Scientist: How does an antibody grip a site where charged arginines sit among greasy side chains and exposed backbone? That is the problem this metalloprotease poses.

The target is: MRISVTRTGGFAGLTRRGELETTGRADAPRLDSLARDAVADRTRTSGAPDGFRYEITVGDRTVRVDDPHLSEAQRALVRAVLDS

The starting Fv, numbered sequentially along each chain, is: VH: QVQLVESGGGVVRPGRSLRLSCAASGFTSNSNESNWVRQAPGKGLEWVAYIFKSLDLKYYRDSVKGRFTISRDDSKNTLYLQMNSLRTEDTAVYYCARGQQVKLTRGLYYEAIKVWGLGTTVTVSS VL: DIVMTQSPLSLSVTPGEPASISCRSSQSLLSSDGYNALDWYLQKPGHSPQLLIYLSSNRASGVPDRFSGSGSGTEYTLKISRVEAEDVGVYYCMQRSEASRTFGQGTKLEIK

Folding the sequences together gives this model.
């Protein structure tokens, strides 16, 4: 499962990007579950103007979500993709 | 190399409308941020509005909120500014400006606002 | 809005001499990623603005190395080590740390 995350920080034009392929990883079952949960709700939720904004892509599905409205699955997935 | 060309400026009376266009050529945009910046005669630069493509977010300076609408047509690589209820204080040269990505470090990018048009003149007078 | 205050507003420089322009913001421009959201522009007479420095200290492509930027938080400086005739124009700092973008008032640089 290919996962990509883009985080835009505030208004400064800074973008953090990460990609992760779960195939062959020991933690693939956990990551695959997080990824499915993270994109299950495609409803966009607007956040604070100065917060982080996220675009999460899993396969052909993309969701957009803003701080502080990330689900627990979305936060865990974002951390795994951007911090690895 | 990207070139930005503004059009739609002119002389109008207060209360009328104008629509500015900014066509990009040369480089197909990886730009996420597009901006309108204005400069009144003999004055400094003033940000008017900007739009984020990937997040479809629009922001306006307070003095133009409710009167101006920024939009883009990705199929035409064109940025628009619809200006309604024009006032004499809206008289300015209007520039479009686009971001261009630079890599800062692994996984971190900055979209520098580097690509500017030549400007189009809007005059609002009685 | 974040108020950007430039000093001086006008500067007259002998060719070959250094120049320094300061910019102060009404609140910190430091992003959560550790970068200062402060860019410098030059507008030459009759031209559109051109980017000189981004994120306080990074020279844009094609900008001569006599231009340098520094500062953090609320205080920023643009330096020109040796002013040349082509450097004439109005210099602006611009903040990108909130929804509303703001420029300084501009610093007009002239040759003596």

Colleague: Every structure and binding outcome here comes from computational prediction, with nothing measured experimentally. Initially, heavy CDR3 pairs with the backbone of target Gly13, Thr15 and Arg17, light CDR3 meets target Phe11 and Ala12, and light Asp33 forms salt bridges with target Arg7 and Arg16.

Scientist: What comes of the first trial, heavy Leu55Met, Gln101Glu and Tyr109Ser?

Colleague: Predicted affinity is essentially unchanged, so the start remains the working design. Heavy Met55 rests against target Arg53 as leucine did. Target Arg17 gains a salt bridge from heavy Glu101 and trades tyrosine packing for a hydrogen bond from heavy Ser109. Gains and losses may cancel.

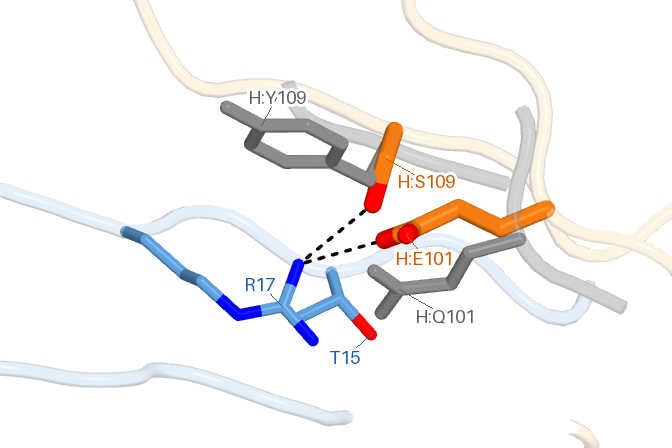
Heavy Tyr109Ser and Gln101Glu by target Thr15 and Arg17, with old side chains gray, new ones orange and target residues blue. Only one of the repeated predictions is pictured each time, with dashes for its possible hydrogen bonds; the text counts only contacts that most of the models share.

Scientist: And heavy Ser54Tyr and Tyr109Gln with light Asp33Val?

Colleague: That is a far poorer predicted binder. It cannot be placed reliably, so its contacts are unknown, although valine cannot keep the salt bridges of light Asp33.

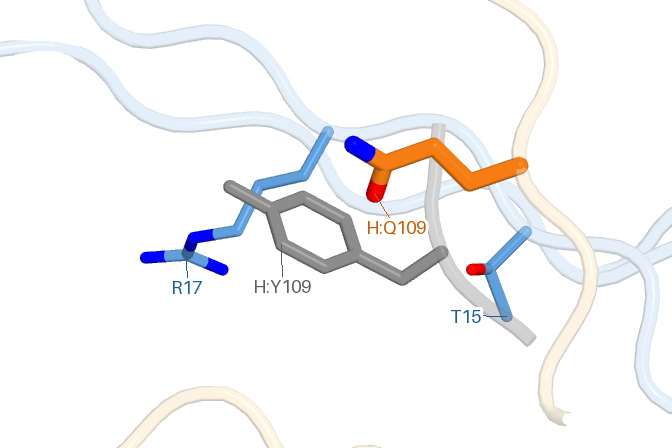
Heavy Tyr109Gln with target Thr15 and Arg17.

Scientist: What about light Glu98Ser and Ala99Pro?

Colleague: The pair is predicted to boost binding and enters the working design. Light residue 98 still only grazes target Phe11, while light Pro99 lies against it as alanine did. The contacts don't explain the gain; proline may stiffen the loop.

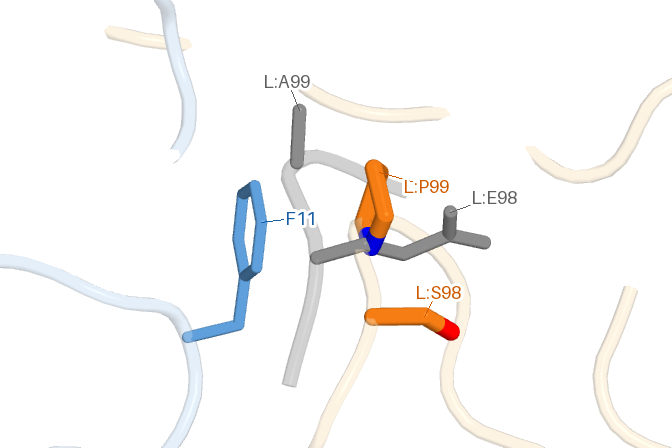
Light Ala99Pro and Glu98Ser beside target Phe11.

Scientist: How does heavy Tyr59Val fare with light Asp33Trp and Arg96Tyr?

Colleague: Predicted affinity decreases sharply, and no dependable arrangement emerges. The original residues engage target Phe11, Arg7, Arg16 and Ala12, so several anchors may be disturbed together.

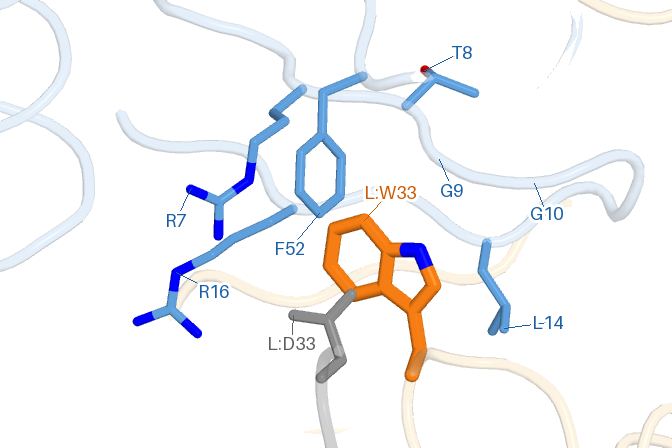
Light Asp33Trp with target residues including Arg7, Leu14 and Arg16.

Scientist: Suppose heavy Tyr109Ser accompanies light Ala37Leu?

Colleague: It is expected to be a much weaker binder. Heavy Ser109 keeps the backbone bond to target Thr15, but target Arg17 loses both the tyrosine packing and a hydrogen bond from heavy Gln101. Light Leu37 presses on target Ala12, which alanine hardly reached, apparently without compensating.

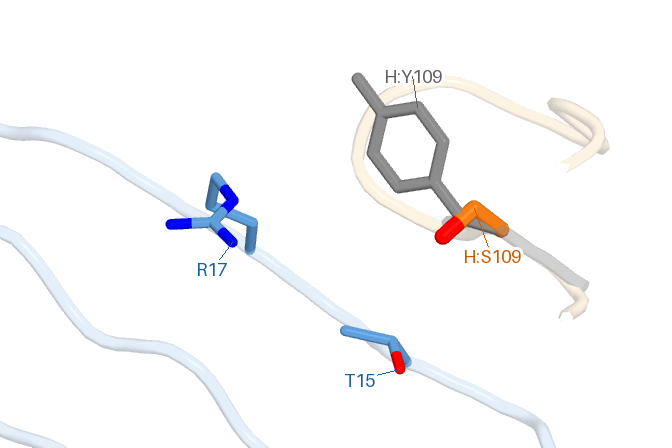
Heavy Tyr109Ser near target Thr15 and Arg17.

Scientist: What do light Asp33Tyr and Leu55Trp do?

Colleague: They are predicted to diminish binding greatly. Light Tyr33 gives up both salt bridges, instead touching target Phe52 and hydrogen bonding to the backbone of target Asp50. Light Trp55 makes fuller contact with target Leu14. Added packing seems a poor substitute for paired charges here.

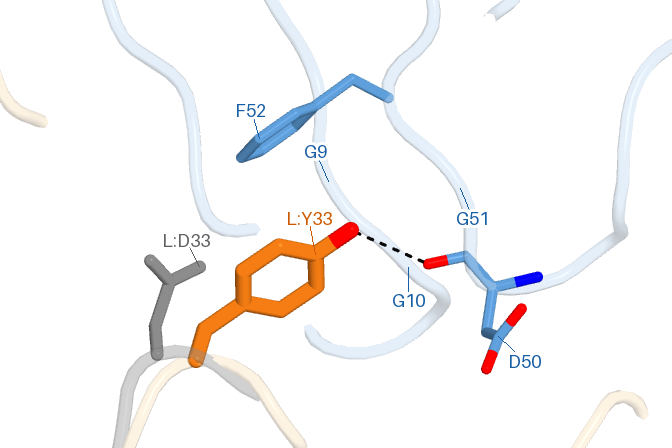
Light Asp33Tyr near target Asp50 and Phe52, with the old binder overlaid on the new pose.

Scientist: And the trial of heavy Phe52Asn, Leu57Gln and Gln101Glu?

Colleague: Predicted affinity increases, and all three swaps are kept. Heavy Glu101 turns a hydrogen bond with target Arg17 into a salt bridge, though heavy Lys53 now brings a like charge nearby. Heavy Asn52 and Gln57 only skim target Arg53, which exchanges packing with heavy Leu55 for a salt bridge with heavy Asp56. Charge pairing plausibly helps, but no single swap can take the credit.

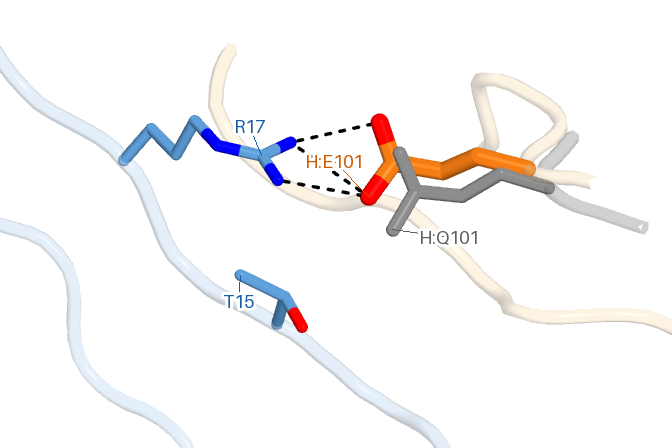
Heavy Gln101Glu beside target Thr15 and Arg17.

Scientist: What happens with light Asp33Lys and Arg101His?

Colleague: They are predicted to be deleterious. Light Lys33 puts a positive charge near target Arg7, likely replacing attraction with repulsion. Light His101 loses the hydrogen bond to the backbone of target Phe11, and heavy Tyr59 no longer rests on that residue.

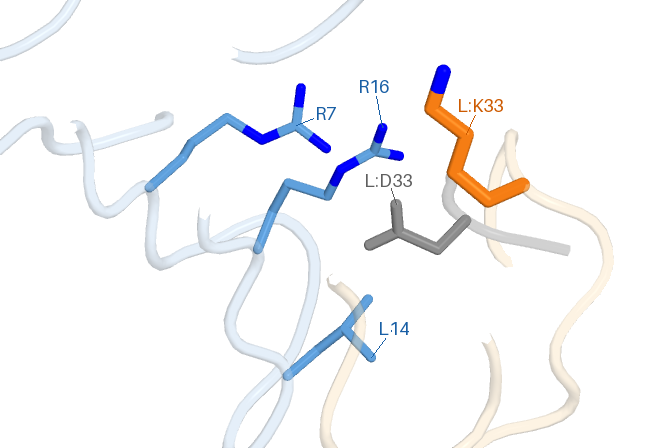
Light Asp33Lys with target Arg7, Leu14 and Arg16.

Scientist: How about heavy Asp56Asn and Glu101Ser?

Colleague: The result is a poorer predicted binder. Both neutral replacements lose their salt bridges, to target Arg53 and Arg17 respectively, which suggests the charges matter. Heavy Leu55 returns to target Arg53, while heavy Tyr59 loses its packing against target Phe11.

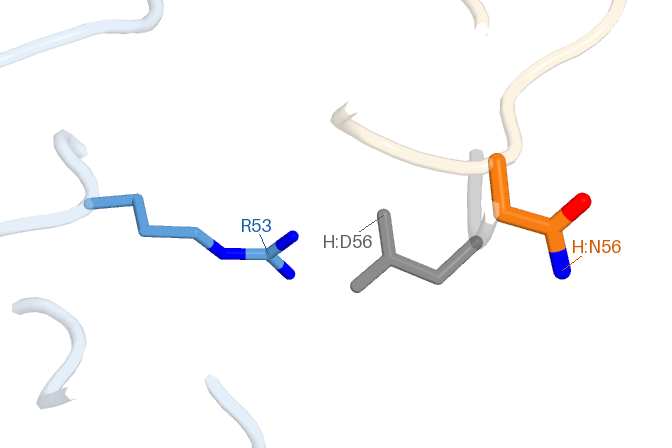
Heavy Asp56Asn with target Arg53.

Scientist: And light Pro99Gly with light Arg101Tyr?

Colleague: That is predicted to be neutral, so the working design stands. Both positions loosen their hold on target Phe11, and light Arg96 loses its backbone bond to target Ala12. A new salt bridge between heavy Asp56 and target Arg44 may offset this.

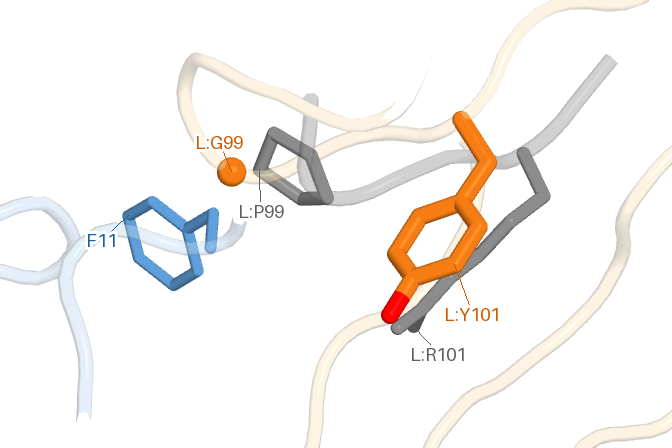
Light Arg101Tyr and Pro99Gly near target Phe11.

Scientist: What follows from heavy Tyr109Ser with light Arg96Lys and Arg101Tyr?

Colleague: Predicted affinity decreases. The light swaps preserve their contacts with target Ala12 and Phe11, and heavy Tyr59 gains a hydrogen bond to the backbone of target Pro49. Heavy Ser109 hydrogen bonds to target Arg17, but losing the ring that lay against it may cost more.

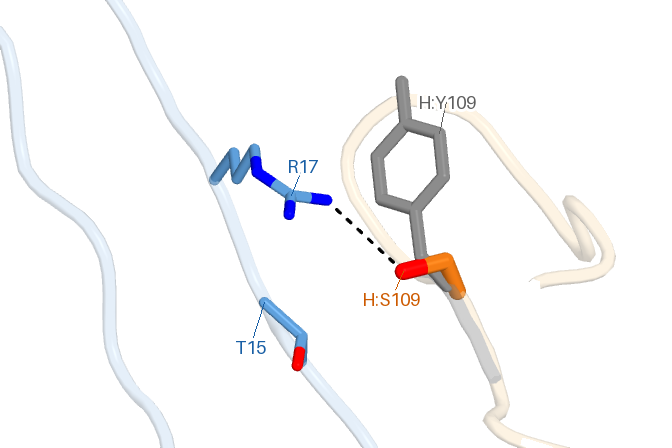
Heavy Tyr109Ser alongside target Thr15 and Arg17.

Scientist: Where do heavy Glu101Trp and light Ala37Leu lead?

Colleague: To a design expected to be a weaker binder. Heavy Trp101 leans on target Thr15, abandoning the salt bridge to target Arg17. Light Leu37 reaches target Ala12 and Leu14, but these lose a backbone bond from light Arg96 and packing from heavy Leu108, respectively, perhaps through crowding.

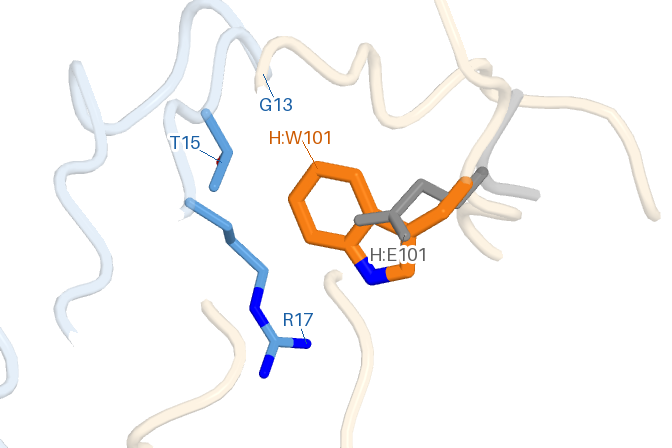
Heavy Glu101Trp with target Gly13, Thr15 and Arg17.

Scientist: What about light Asn36Tyr and Arg96Lys?

Colleague: They are predicted to be beneficial and join the working design. Light Lys96 retains arginine's contacts with target Ala12 and adds another hydrogen bond to its backbone. That may outweigh heavy Leu108 and light Asp33 slipping off target Leu14. Light residue 36 has no lasting target contact before or after, though it could act indirectly.

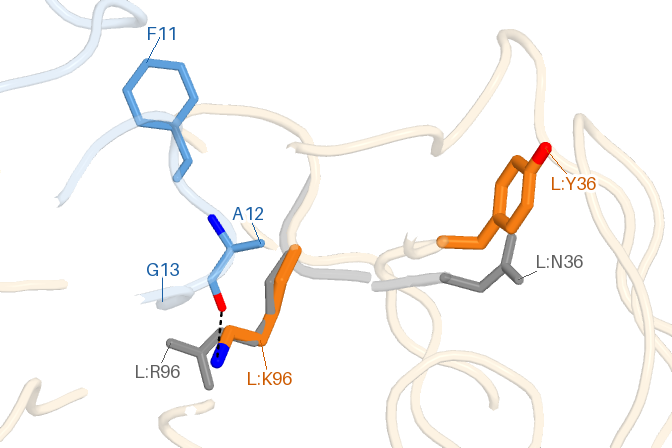
Light Arg96Lys and Asn36Tyr with target Phe11, Ala12 and Gly13.

Scientist: And heavy Glu101Trp with light Arg101Ile?

Colleague: These are predicted to diminish binding severely. Heavy Trp101 again trades the salt bridge with target Arg17 for contact with target Thr15, and light Ile101 cannot supply arginine's hydrogen bond to target Phe11. Heavy Asp56 also loses its bridge to target Arg53, and new contacts there from heavy Leu55 apparently fall short.

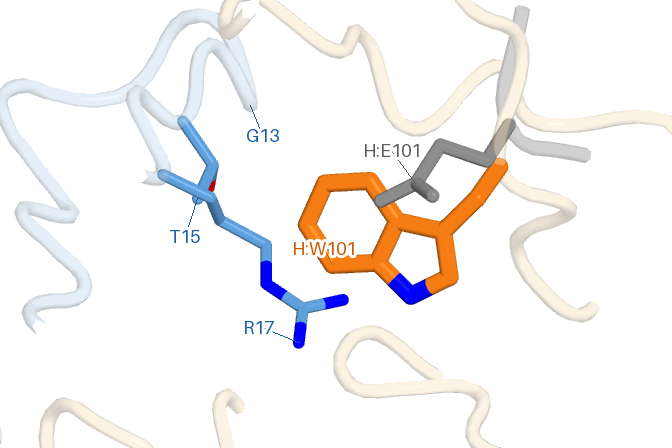
Heavy Glu101Trp near target Gly13, Thr15 and Arg17.

Scientist: How do heavy Gln57Ile and Glu111Tyr compare?

Colleague: They make a poorer predicted binder. Heavy Ile57 sits more firmly against target Arg53. Heavy Tyr111 keeps the backbone bond to target Gly13 but loses the packing there, so the ring may fit less well.

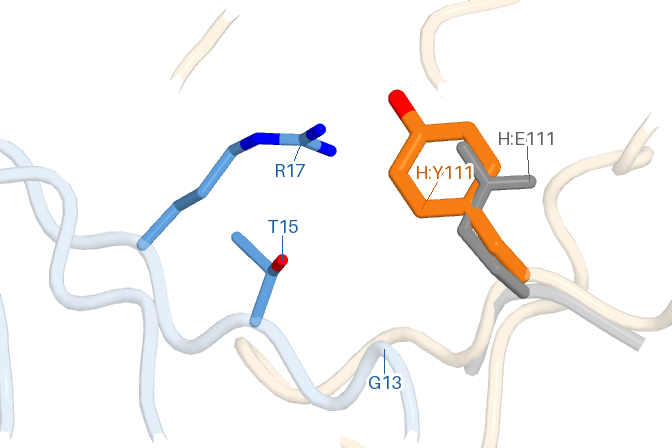
Heavy Glu111Tyr with target Gly13, Thr15 and Arg17.

Scientist: What of heavy Arg106Ile and Tyr109Thr with light Lys96Arg?

Colleague: The combination is predicted to be deleterious. Heavy Ile106 loses a faint contact with target Ser84, heavy Thr109 replaces packing against target Arg17 with a hydrogen bond, and light Arg96 lacks lysine's extra bond to target Ala12. Heavy Leu108 regains target Leu14, seemingly too little to compensate.

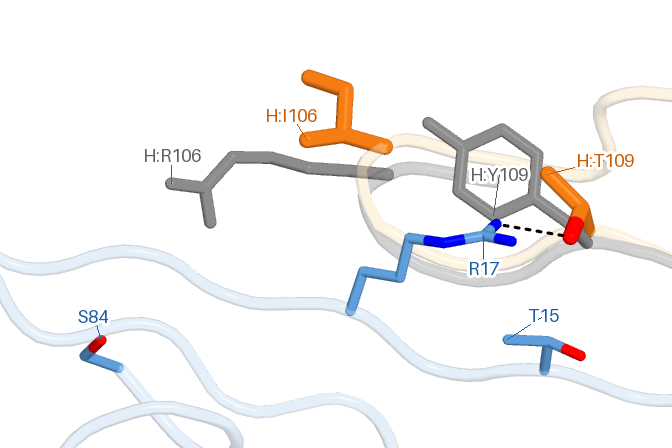
Heavy Tyr109Thr and Arg106Ile with target Thr15, Arg17 and Ser84.

Scientist: Which design comes out best?

Colleague: The one carrying heavy Phe52Asn, Leu57Gln and Gln101Glu with light Asn36Tyr, Arg96Lys, Glu98Ser and Ala99Pro. It is expected to be a much stronger binder than the start, and its interface is modelled with confidence.

Its sequence is: VH: QVQLVESGGGVVRPGRSLRLSCAASGFTSNSNESNWVRQAPGKGLEWVAYINKSLDQKYYRDSVKGRFTISRDDSKNTLYLQMNSLRTEDTAVYYCARGQEVKLTRGLYYEAIKVWGLGTTVTVSS VL: DIVMTQSPLSLSVTPGEPASISCRSSQSLLSSDGYYALDWYLQKPGHSPQLLIYLSSNRASGVPDRFSGSGSGTEYTLKISRVEAEDVGVYYCMQKSSPSRTFGQGTKLEIK

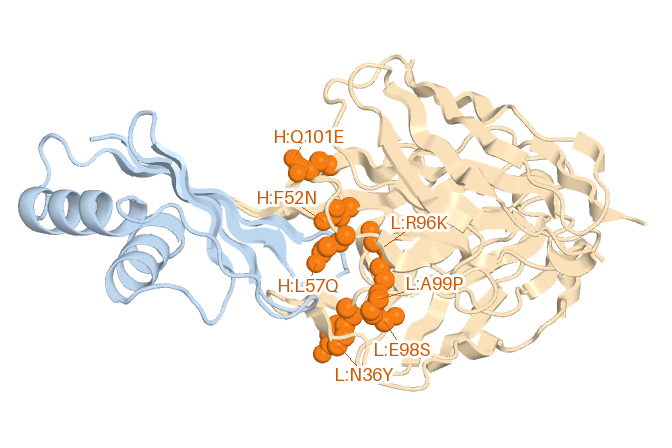
The final complex, with the target pale blue, the binder pale orange and side chains that differ from the start as orange spheres.

Scientist: So what does this target want from a binder?

Colleague: Swaps always come in groups here, so individual preferences are inferences. The predictions favor acids facing the target's arginines: light Asp33 for Arg7 and Arg16, heavy Glu101 for Arg17, and heavy Asp56 for Arg53. Heavy Gly107, Tyr109 and Glu111 supply backbone pairing, preferably with the tyrosine ring against target Arg17.

Around target Phe11 and Ala12, they favor packing from heavy Tyr59 and light Pro99 and hydrogen bond donors at light Lys96 and Arg101, although light Gly99 with Tyr101 is tolerated. They disfavor combinations that replace those three acids with neutral, bulky or positive side chains, or that enlarge light Ala37 to leucine.